# Nanobody substitutions against a Thermus DUF4258 domain-containing protein

Target, a DUF4258 domain-containing protein from Thermus: MGSPEYVLTQHAREVLEKRGIPLEWIERALAFPEAVEKDRVDPSLEHRLVRIPERGKVLRVVVNPKSHPMRVVTAFLDRRVVL

Starting nanobody, numbered sequentially rather than by an antibody scheme: QVQLQESGGGLVQAGGSLRLSCAVSGITVSEANFYWYRQAPGKQRELVAIIFKDGTTPYADSAKGRFTISRDNTKNTVYLQMDNLKPEDTAVYYCNAKYGEPRYWGQGTQVTVSS

Here is the predicted structure of the unmutated complex.
């Protein structure tokens, strides 16, 4: 298996650095999401959600799962969500 | 050259335990993220557990509470302790490392759980 499982857009890389989101949290959300939601505007995107116990919050990762490799568009801690 | 060699599989009765080992050469186990995957006959390979460089260990729902991933820097080995095994855990288990961009795979070890 030589292909990567996912890539980050340039925007996603910048956002993760700015917001202090380690790549490990992204991988947790991609591998073991606790919830998956369709994006309300772009049907090619979905949101994968996972609790981050260290922060007491939910991470929302926006991803295009149909691209090869899977493309992460952005991520943020979402205070509105309880899992 | 990064090389991974799994061992510890075998035949076990339901409710039993096994410890899988992934002997690592070419890097130290603290330098990479390690993954245990499994593949049952006729099914797609699925991720079971991860140990990240920082020591955090997330699990698939099917493994939570029963499986424990760990590493031993002295032996340069990654482990998957599997307790309370069920027939549905029957699969070939693969160790995988991500060191930078490339991924490295072991050859797999068979786990068979009889009822």
């Amino acid at each position: 298996m030589g292909s990567p499982e996912y890539v980050l857009t340039q925007h996603a890389r910048e956002v993760l650095e700015k917001r202090g989101i380690p790549l490990e949290w992204i991988e947790r959300a991609l591998a073991f999401p606790e919830a998956v939601e369709k994006d309300r505007v772009d049907p090619s995107l979905e949101h994968r959600l996972v609790r981050i116990p260290e922060r007491g919050k939910v991470l929302r990762v926006v991803v295009n799962p149909k691209s090869h490799p899977m493309r992460v568009v952005t991520a943020f801690l979402d205070r509105r969500v309880v899992l | 050259q990064v090389q991974l060699q799994e061992s510890g599989g075998g035949l076990v009765q339901a409710g039993g335990s096994l410890r899988l080992s992934c002997a690592v050469s070419g890097i130290t186990v603290s330098e990479a993220n390690f993954y245990w995957y499994r593949q049952a006959p006729g099914k797609q390979r699925e991720l079971v557990a991860i140990i990240f460089k920082d020591g955090t260990t997330p699990y698939a729902d099917s493994a939570k509470g029963r499986f424990t991933i760990s590493r031993d820097n002295t032996k340069n080995t990654v482990y998957l302790q599997m307790d309370n095994l069920k027939p549905e855990d029957t699969a070939v288990y693969y160790c995988n490392a991500k060191y930078g961009e490339p991924r490295y795979w072991g050859q797999g070890t068979q786990v068979t759980v009889s009822s």

All structures and binding outcomes below are computational predictions, not measurements.

## Mutant 1

The nanobody substitutions p.Glu101Ser + p.Pro102Val are predicted to leave binding essentially unchanged. Neither CDR3 position holds a steady target contact before or after, which may explain the tolerance. Framework Tyr37 gains packing against target Ser3, but the starting design remains the running best.

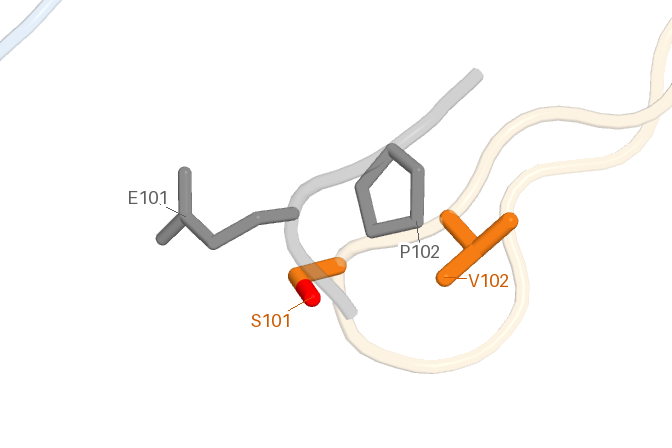
The p.Glu101Ser + p.Pro102Val site has no target residue close enough to draw; close-ups show old side chains in gray, new ones in orange and target residues in blue. Only one of the repeated predictions is pictured each time, with dashes for its possible hydrogen bonds; only those that persist from model to model count as bonds in the text.

## Mutant 2

The pair p.Phe52Arg + p.Arg103His is predicted to destabilize the complex severely. In the running best, CDR2 Phe52 lies against Glu24 and Glu27 on a target helix, while CDR3 Arg103 forms a salt bridge with target Glu5. The mutant has no reliable pose. Arginine could complement the glutamates in charge, but may be a poor replacement for a flat, rigid ring.

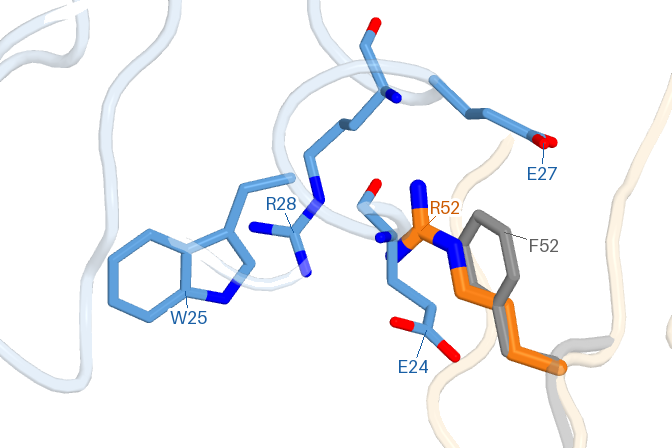
The p.Phe52Arg substitution is overlaid on the earlier pose beside target Glu24, Trp25, Glu27 and Arg28.

## Mutant 3

Combining p.Phe52Trp + p.Tyr59Arg is computed to be highly unfavorable. Tryptophan keeps an aromatic ring at position 52 but adds bulk, and arginine puts a charge where CDR2 Tyr59 only grazes target Phe32. No dependable binding mode emerges, and either change could be responsible.

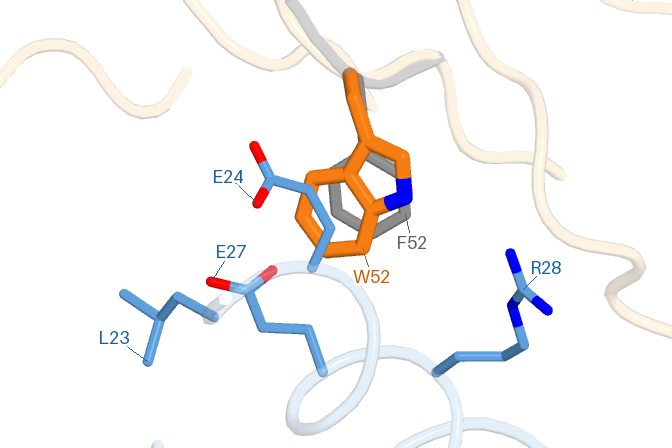
The p.Phe52Trp substitution is superimposed on the earlier pose near target Leu23, Glu24, Glu27 and Arg28.

## Mutant 4

With p.Lys53Glu + p.Glu101Gly + p.Pro102Val + p.Arg103Asn, binding is predicted to be strongly impaired. Of the replaced residues, only Arg103 engages the target steadily, and neutral asparagine cannot reproduce its salt bridge with target Glu5. Glu53 also adds negative charge to a loop facing target glutamates. The pose is too uncertain to distinguish these explanations.

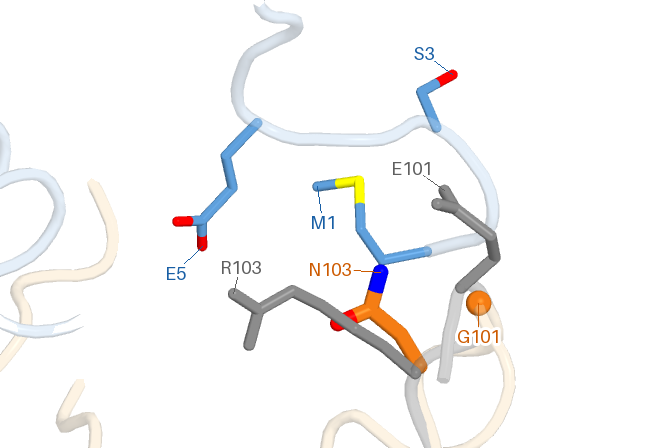
The p.Arg103Asn and p.Glu101Gly substitutions are placed on the earlier pose with target Met1, Ser3 and Glu5.

## Mutant 5

A large destabilization is predicted for p.Tyr35Trp + p.Phe52Pro + p.Pro58Ala + p.Tyr59Met. The mutant, which cannot be placed reliably, alters both the helix contacts and the neighboring hydrophobic patch. It removes the CDR1 Tyr35 hydroxyl that hydrogen-bonds to target Glu27, the Phe52 ring, and the CDR2 Pro58 ring that rests on target Phe32.

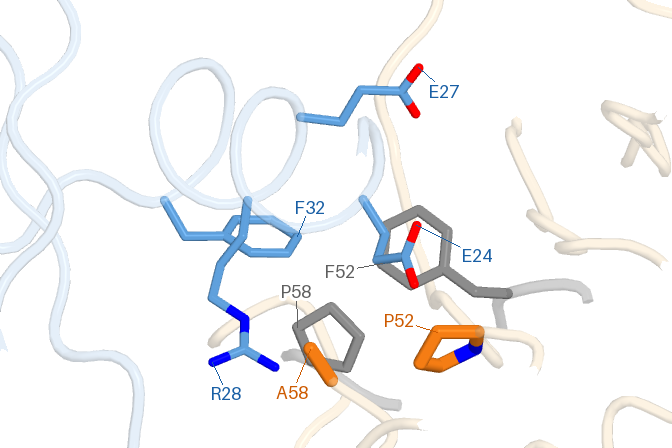
The p.Phe52Pro and p.Pro58Ala substitutions appear with target Glu24, Glu27, Arg28 and Phe32.

## Mutant 6

The pair p.Asp54Ser + p.Arg103Phe is predicted to stabilize the complex greatly. CDR2 Asp54 holds a negative charge close to target Glu24, whereas neutral Ser54 hydrogen-bonds to it, as nanobody Thr56 now does too. Phe103 gives up the salt bridge and only brushes target Ser3 and Glu5, while nanobody Tyr37 gains packing on Ser3.

Trading repulsion for hydrogen bonding is a plausible source of the gain, although neither substitution is tested alone. Both carry forward in the new running best.

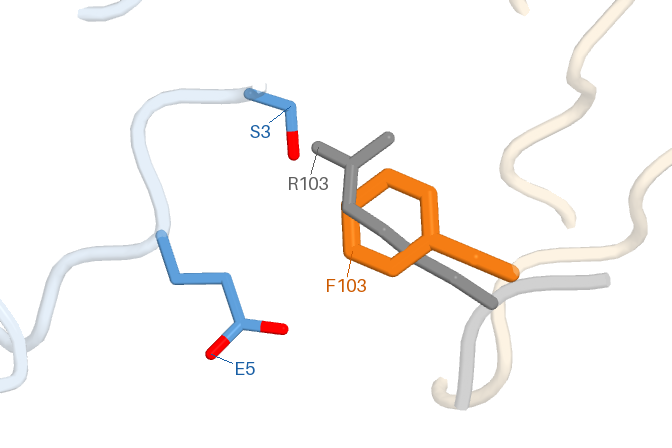
The p.Arg103Phe substitution is shown beside target Ser3 and Glu5.

## Mutant 7

The combination p.Phe52Glu + p.Pro58His is predicted to impair binding sharply. In the running best, Phe52 covers target Glu24, Glu27 and Arg28. Glutamate there would bring a like charge toward the acidic residues, and histidine would change the shape that meets target Phe32. With no trustworthy pose, both explanations remain inferences.

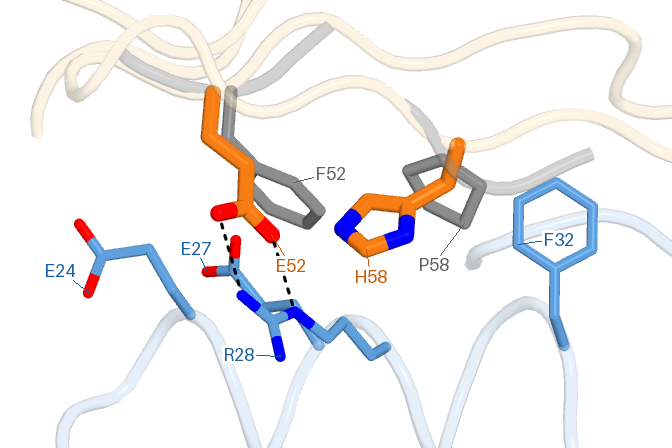
The p.Phe52Glu + p.Pro58His pair is drawn with target Glu24, Glu27, Arg28 and Phe32.

## Mutant 8

Together, p.Tyr35Leu + p.Thr56Ile + p.Tyr59His + p.Phe103Leu are computed to be very unfavorable. Leu35 loses the hydrogen bond to target Glu27, and Ile56 merely packs against target Arg28, where threonine hydrogen-bonds to both Glu24 and Arg28. His59 still skims target Phe32 and Leu103 rests on target Glu5, but Tyr37 loses its packing on target Ser3. The charged helix face probably needs hydroxyl partners that aliphatic side chains cannot supply.

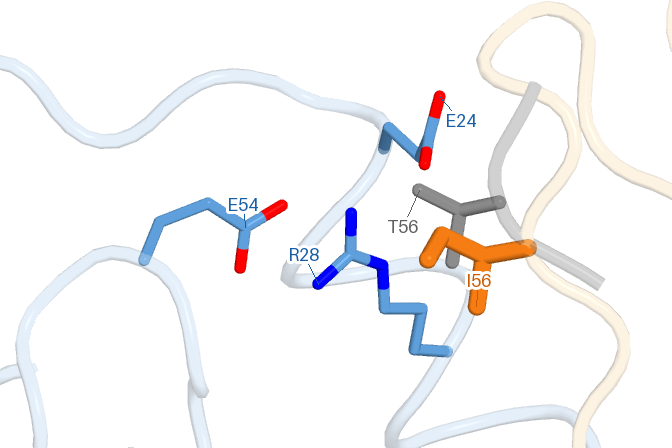
The p.Thr56Ile substitution is shown with target Glu24, Arg28 and Glu54.

## Mutant 9

Introducing p.Ser54Pro + p.Phe103Lys is predicted to destabilize the complex substantially. Pro54 lies against target Glu24 but cannot donate the hydrogen bond that serine does. Lys103 makes only glancing contact with target Gly2, Ser3 and Glu5, without a salt bridge. New packing between nanobody Pro58 and target Arg28 apparently does not compensate.

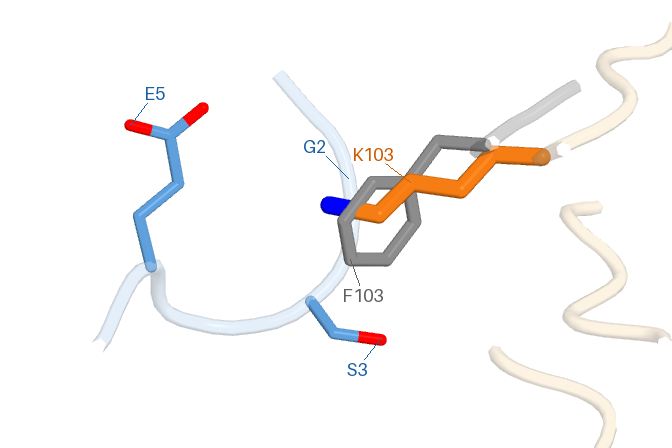
The p.Phe103Lys substitution appears near target Gly2, Ser3 and Glu5.

## Mutant 10

For p.Asn33Ser + p.Phe52Arg, the prediction is a severe impairment of binding. CDR1 Asn33 has only marginal contact with target Glu27, so the loss of Phe52 packing is the likelier cause. As in mutant 2, a design carrying Arg52 finds no reliable pose despite the nearby target glutamates.

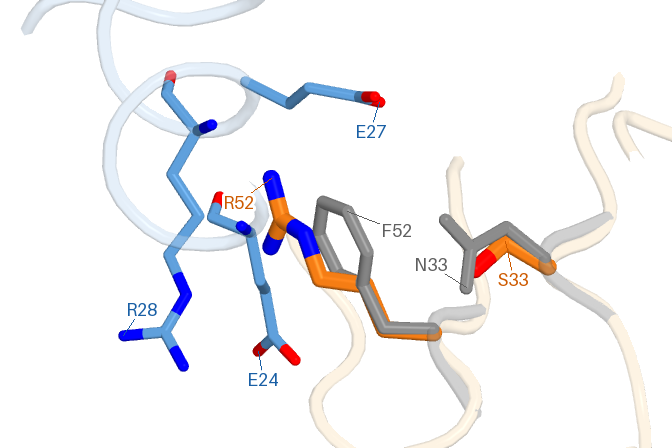
The p.Phe52Arg and p.Asn33Ser substitutions are overlaid on the earlier pose with target Glu24, Glu27 and Arg28.

## Mutant 11

The pair p.Glu31Asp + p.Gly100Ser is computed to be roughly neutral. Position 31 in CDR1 and position 100 in CDR3 lack steady target contacts in both designs, consistent with their tolerating modest changes. Mutant 6 remains the running best.

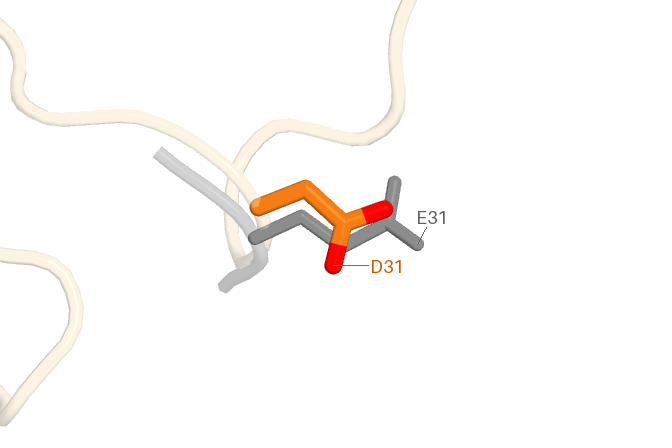
The p.Glu31Asp site is shown, with no target residue near enough to include.

## Mutant 12

The set p.Glu31Asp + p.Tyr59Phe + p.Gly100Leu + p.Glu101Gly is predicted to improve binding. Phe59 grazes target Phe32 just as tyrosine does, the other substituted positions make no steady target contact, and CDR3 Lys98 loses its salt bridge with target Glu27. The contacts therefore do not explain the gain, which might reflect a change in CDR3 shape or charge. All four substitutions carry forward in the new running best.

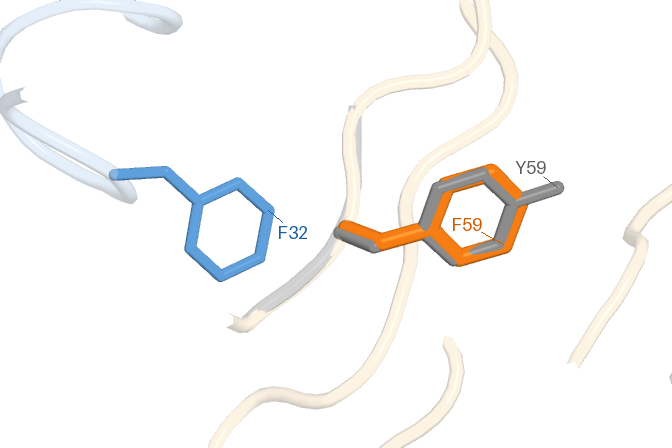
The p.Tyr59Phe substitution is drawn beside target Phe32.

## Mutant 13

Adding p.Ser54Thr + p.Pro58Tyr is computed to be strongly unfavorable. Threonine retains a hydroxyl for target Glu24 but adds a methyl branch, while tyrosine is much larger than the proline that meets target Phe32. Crowding at either site is possible, though the pose is too uncertain to show it.

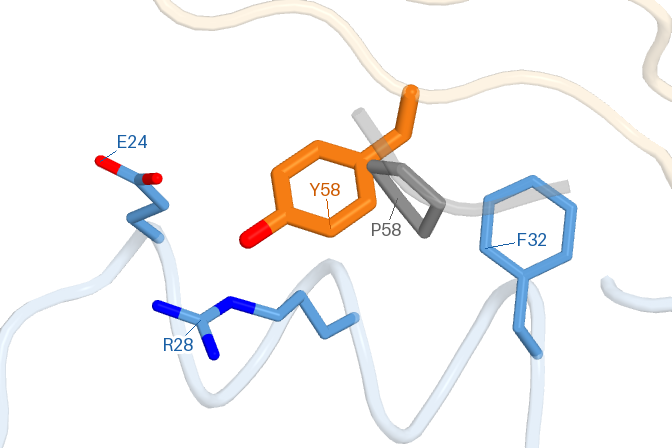
The p.Pro58Tyr substitution is shown with target Glu24, Arg28 and Phe32.

## Mutant 14

The mutant p.Pro58Thr + p.Phe103Trp is predicted to destabilize the complex markedly. Locally, little seems amiss: Thr58 still packs against target Phe32, and Trp103 keeps the contact with target Ser3 while adding a hydrogen bond to Glu5. Elsewhere, however, framework Arg45 loses its hydrogen bond to the backbone of target Met1, and Thr56 loses its bond to target Arg28. Small shifts across the interface may outweigh the local gain.

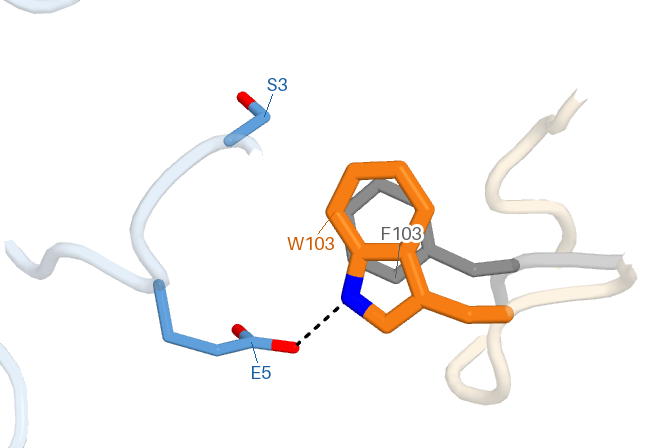
The p.Phe103Trp substitution appears beside target Ser3 and Glu5.

## Mutant 15

Binding is predicted to be greatly impaired by p.Ile50Met + p.Pro58Val + p.Phe59Trp + p.Lys98Gln. CDR2 Ile50 and Pro58 pack against target Phe32, with Phe59 at the margin, while Lys98 only brushes target Glu27. The mutant yields no convincing pose. Its CDR2 replacements are all hydrophobic, which suggests that shape also matters around target Phe32.

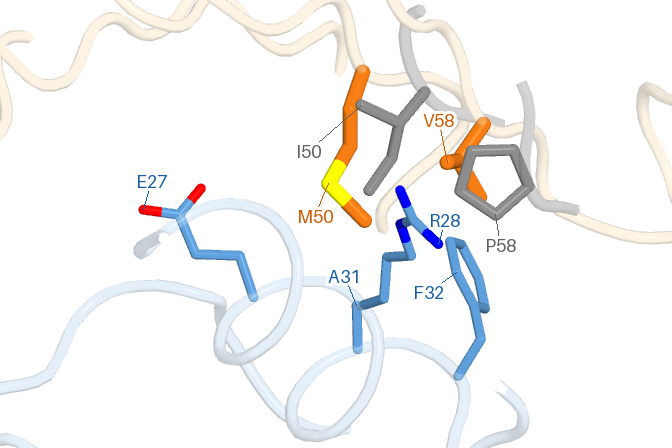
The p.Ile50Met and p.Pro58Val substitutions are drawn with target Glu27, Arg28, Ala31 and Phe32.

## Mutant 16

The reversions p.Ser54Asp + p.Phe59Tyr + p.Gly101Glu + p.Phe103Arg are computed to be highly unfavorable. Asp54 and Arg103 make no steady target contact, and positions 59 and 101 engage the target no differently. Ser54 and Thr56 no longer supply hydrogen bonds to target Glu24, while Tyr37 and Arg45 lose theirs to the backbone of target Gly2 and Met1, respectively. These losses appear to outweigh the restored salt bridge from Lys98 to target Glu27 and new Pro58 packing on target Arg28.

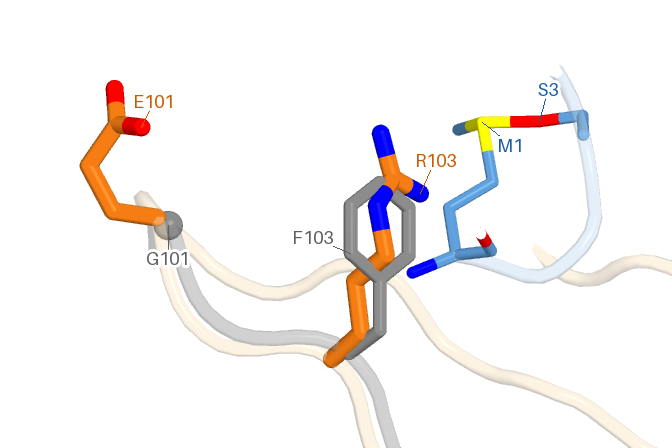
The p.Phe103Arg and p.Gly101Glu substitutions are shown with target Met1 and Ser3.

## Mutant 17

A major destabilization is predicted for p.Thr28Ser + p.Ser54Lys + p.Leu100Gly + p.Phe103Arg. Although opposite in charge, Lys54 only grazes target Glu24, and Arg103 touches target Ser3, Pro4 and Glu27 only lightly. Nanobody positions 28 and 100 remain without steady contacts. The Lys98 salt bridge returns, but Tyr37 and Arg45 again lose their bonds to the target backbone, and Thr56 loses its bond to target Arg28. Added positive charge seems a poor substitute for these hydrogen bonds.

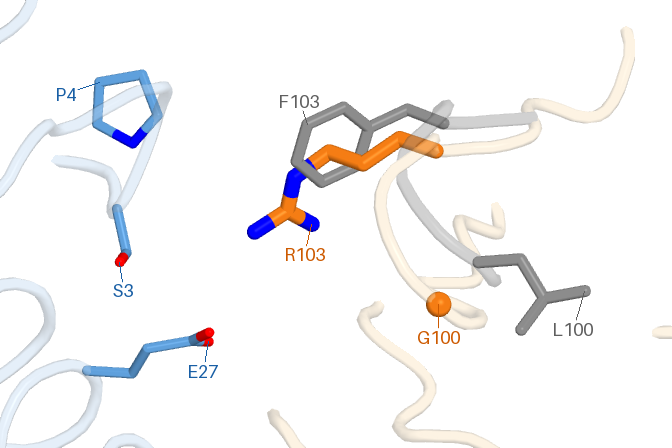
The p.Phe103Arg and p.Leu100Gly substitutions appear with target Ser3, Pro4 and Glu27.

## Mutant 18

The pair p.Phe52Thr + p.Phe103Leu is predicted to impair binding severely. It replaces the rings that lie against the target helix and target Ser3 with smaller, non-aromatic side chains, and no reliable pose results. Reduced packing is a plausible cause, but the two contributions cannot be separated.

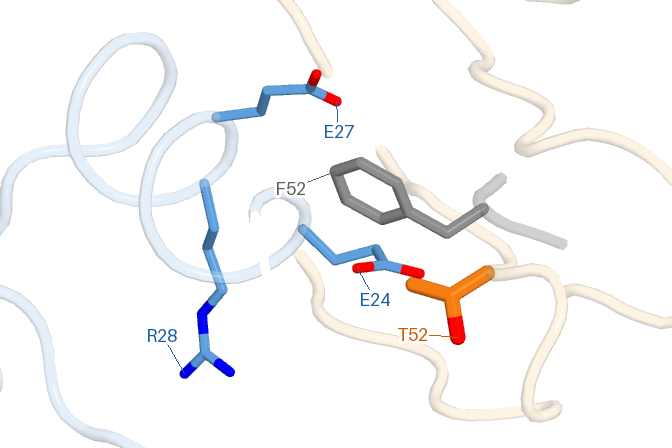
The p.Phe52Thr substitution is drawn with target Glu24, Glu27 and Arg28.

## The best design and what the target favors

Mutant 12 is the best design overall, with a confidently modelled interface and far better predicted binding than the start. It carries p.Glu31Asp + p.Asp54Ser + p.Tyr59Phe + p.Gly100Leu + p.Glu101Gly + p.Arg103Phe.

Final sequence: QVQLQESGGGLVQAGGSLRLSCAVSGITVSDANFYWYRQAPGKQRELVAIIFKSGTTPFADSAKGRFTISRDNTKNTVYLQMDNLKPEDTAVYYCNAKYLGPFYWGQGTQVTVSS

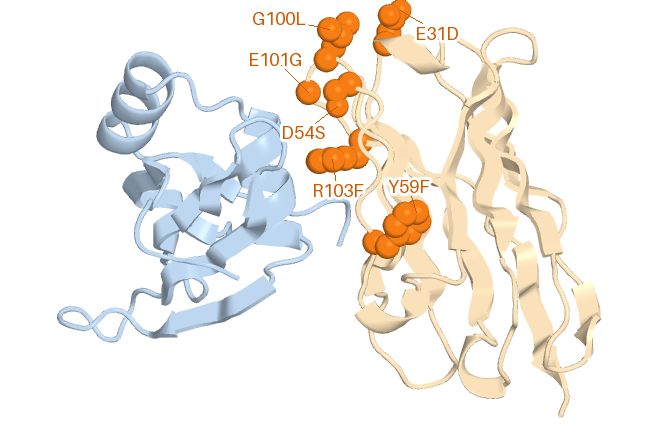
The whole final complex shows the target in pale blue, the nanobody in pale orange and the side chains that differ from the start as orange spheres.

On the target's charged helix, the predictions favor a phenyl ring flanked by neutral hydrogen-bonding groups. Nanobody Phe52 covers target Glu24, Glu27 and Arg28, while the hydroxyls of Tyr35, Ser54 and Thr56 bond to these same residues. Around target Phe32, they favor the existing nonpolar set of Leu47, Ile50, Pro58 and Ala60.

The target's N-terminal Met1, Gly2 and Ser3 are held by hydrogen bonds from nanobody Tyr37, Arg45 and Asn96, with packing from residues including Phe103 and Trp105. Phenylalanine is the favored residue at position 103, even though the starting arginine forms a salt bridge.

Every mutant replacing Phe52 or Pro58 is computed to be far less favorable, although each also carries other substitutions. The predictions likewise argue against either charge at nanobody position 54, against replacing the helix-facing hydroxyls with aliphatic groups, and against pursuing salt bridges at the expense of hydrogen bonds and close packing.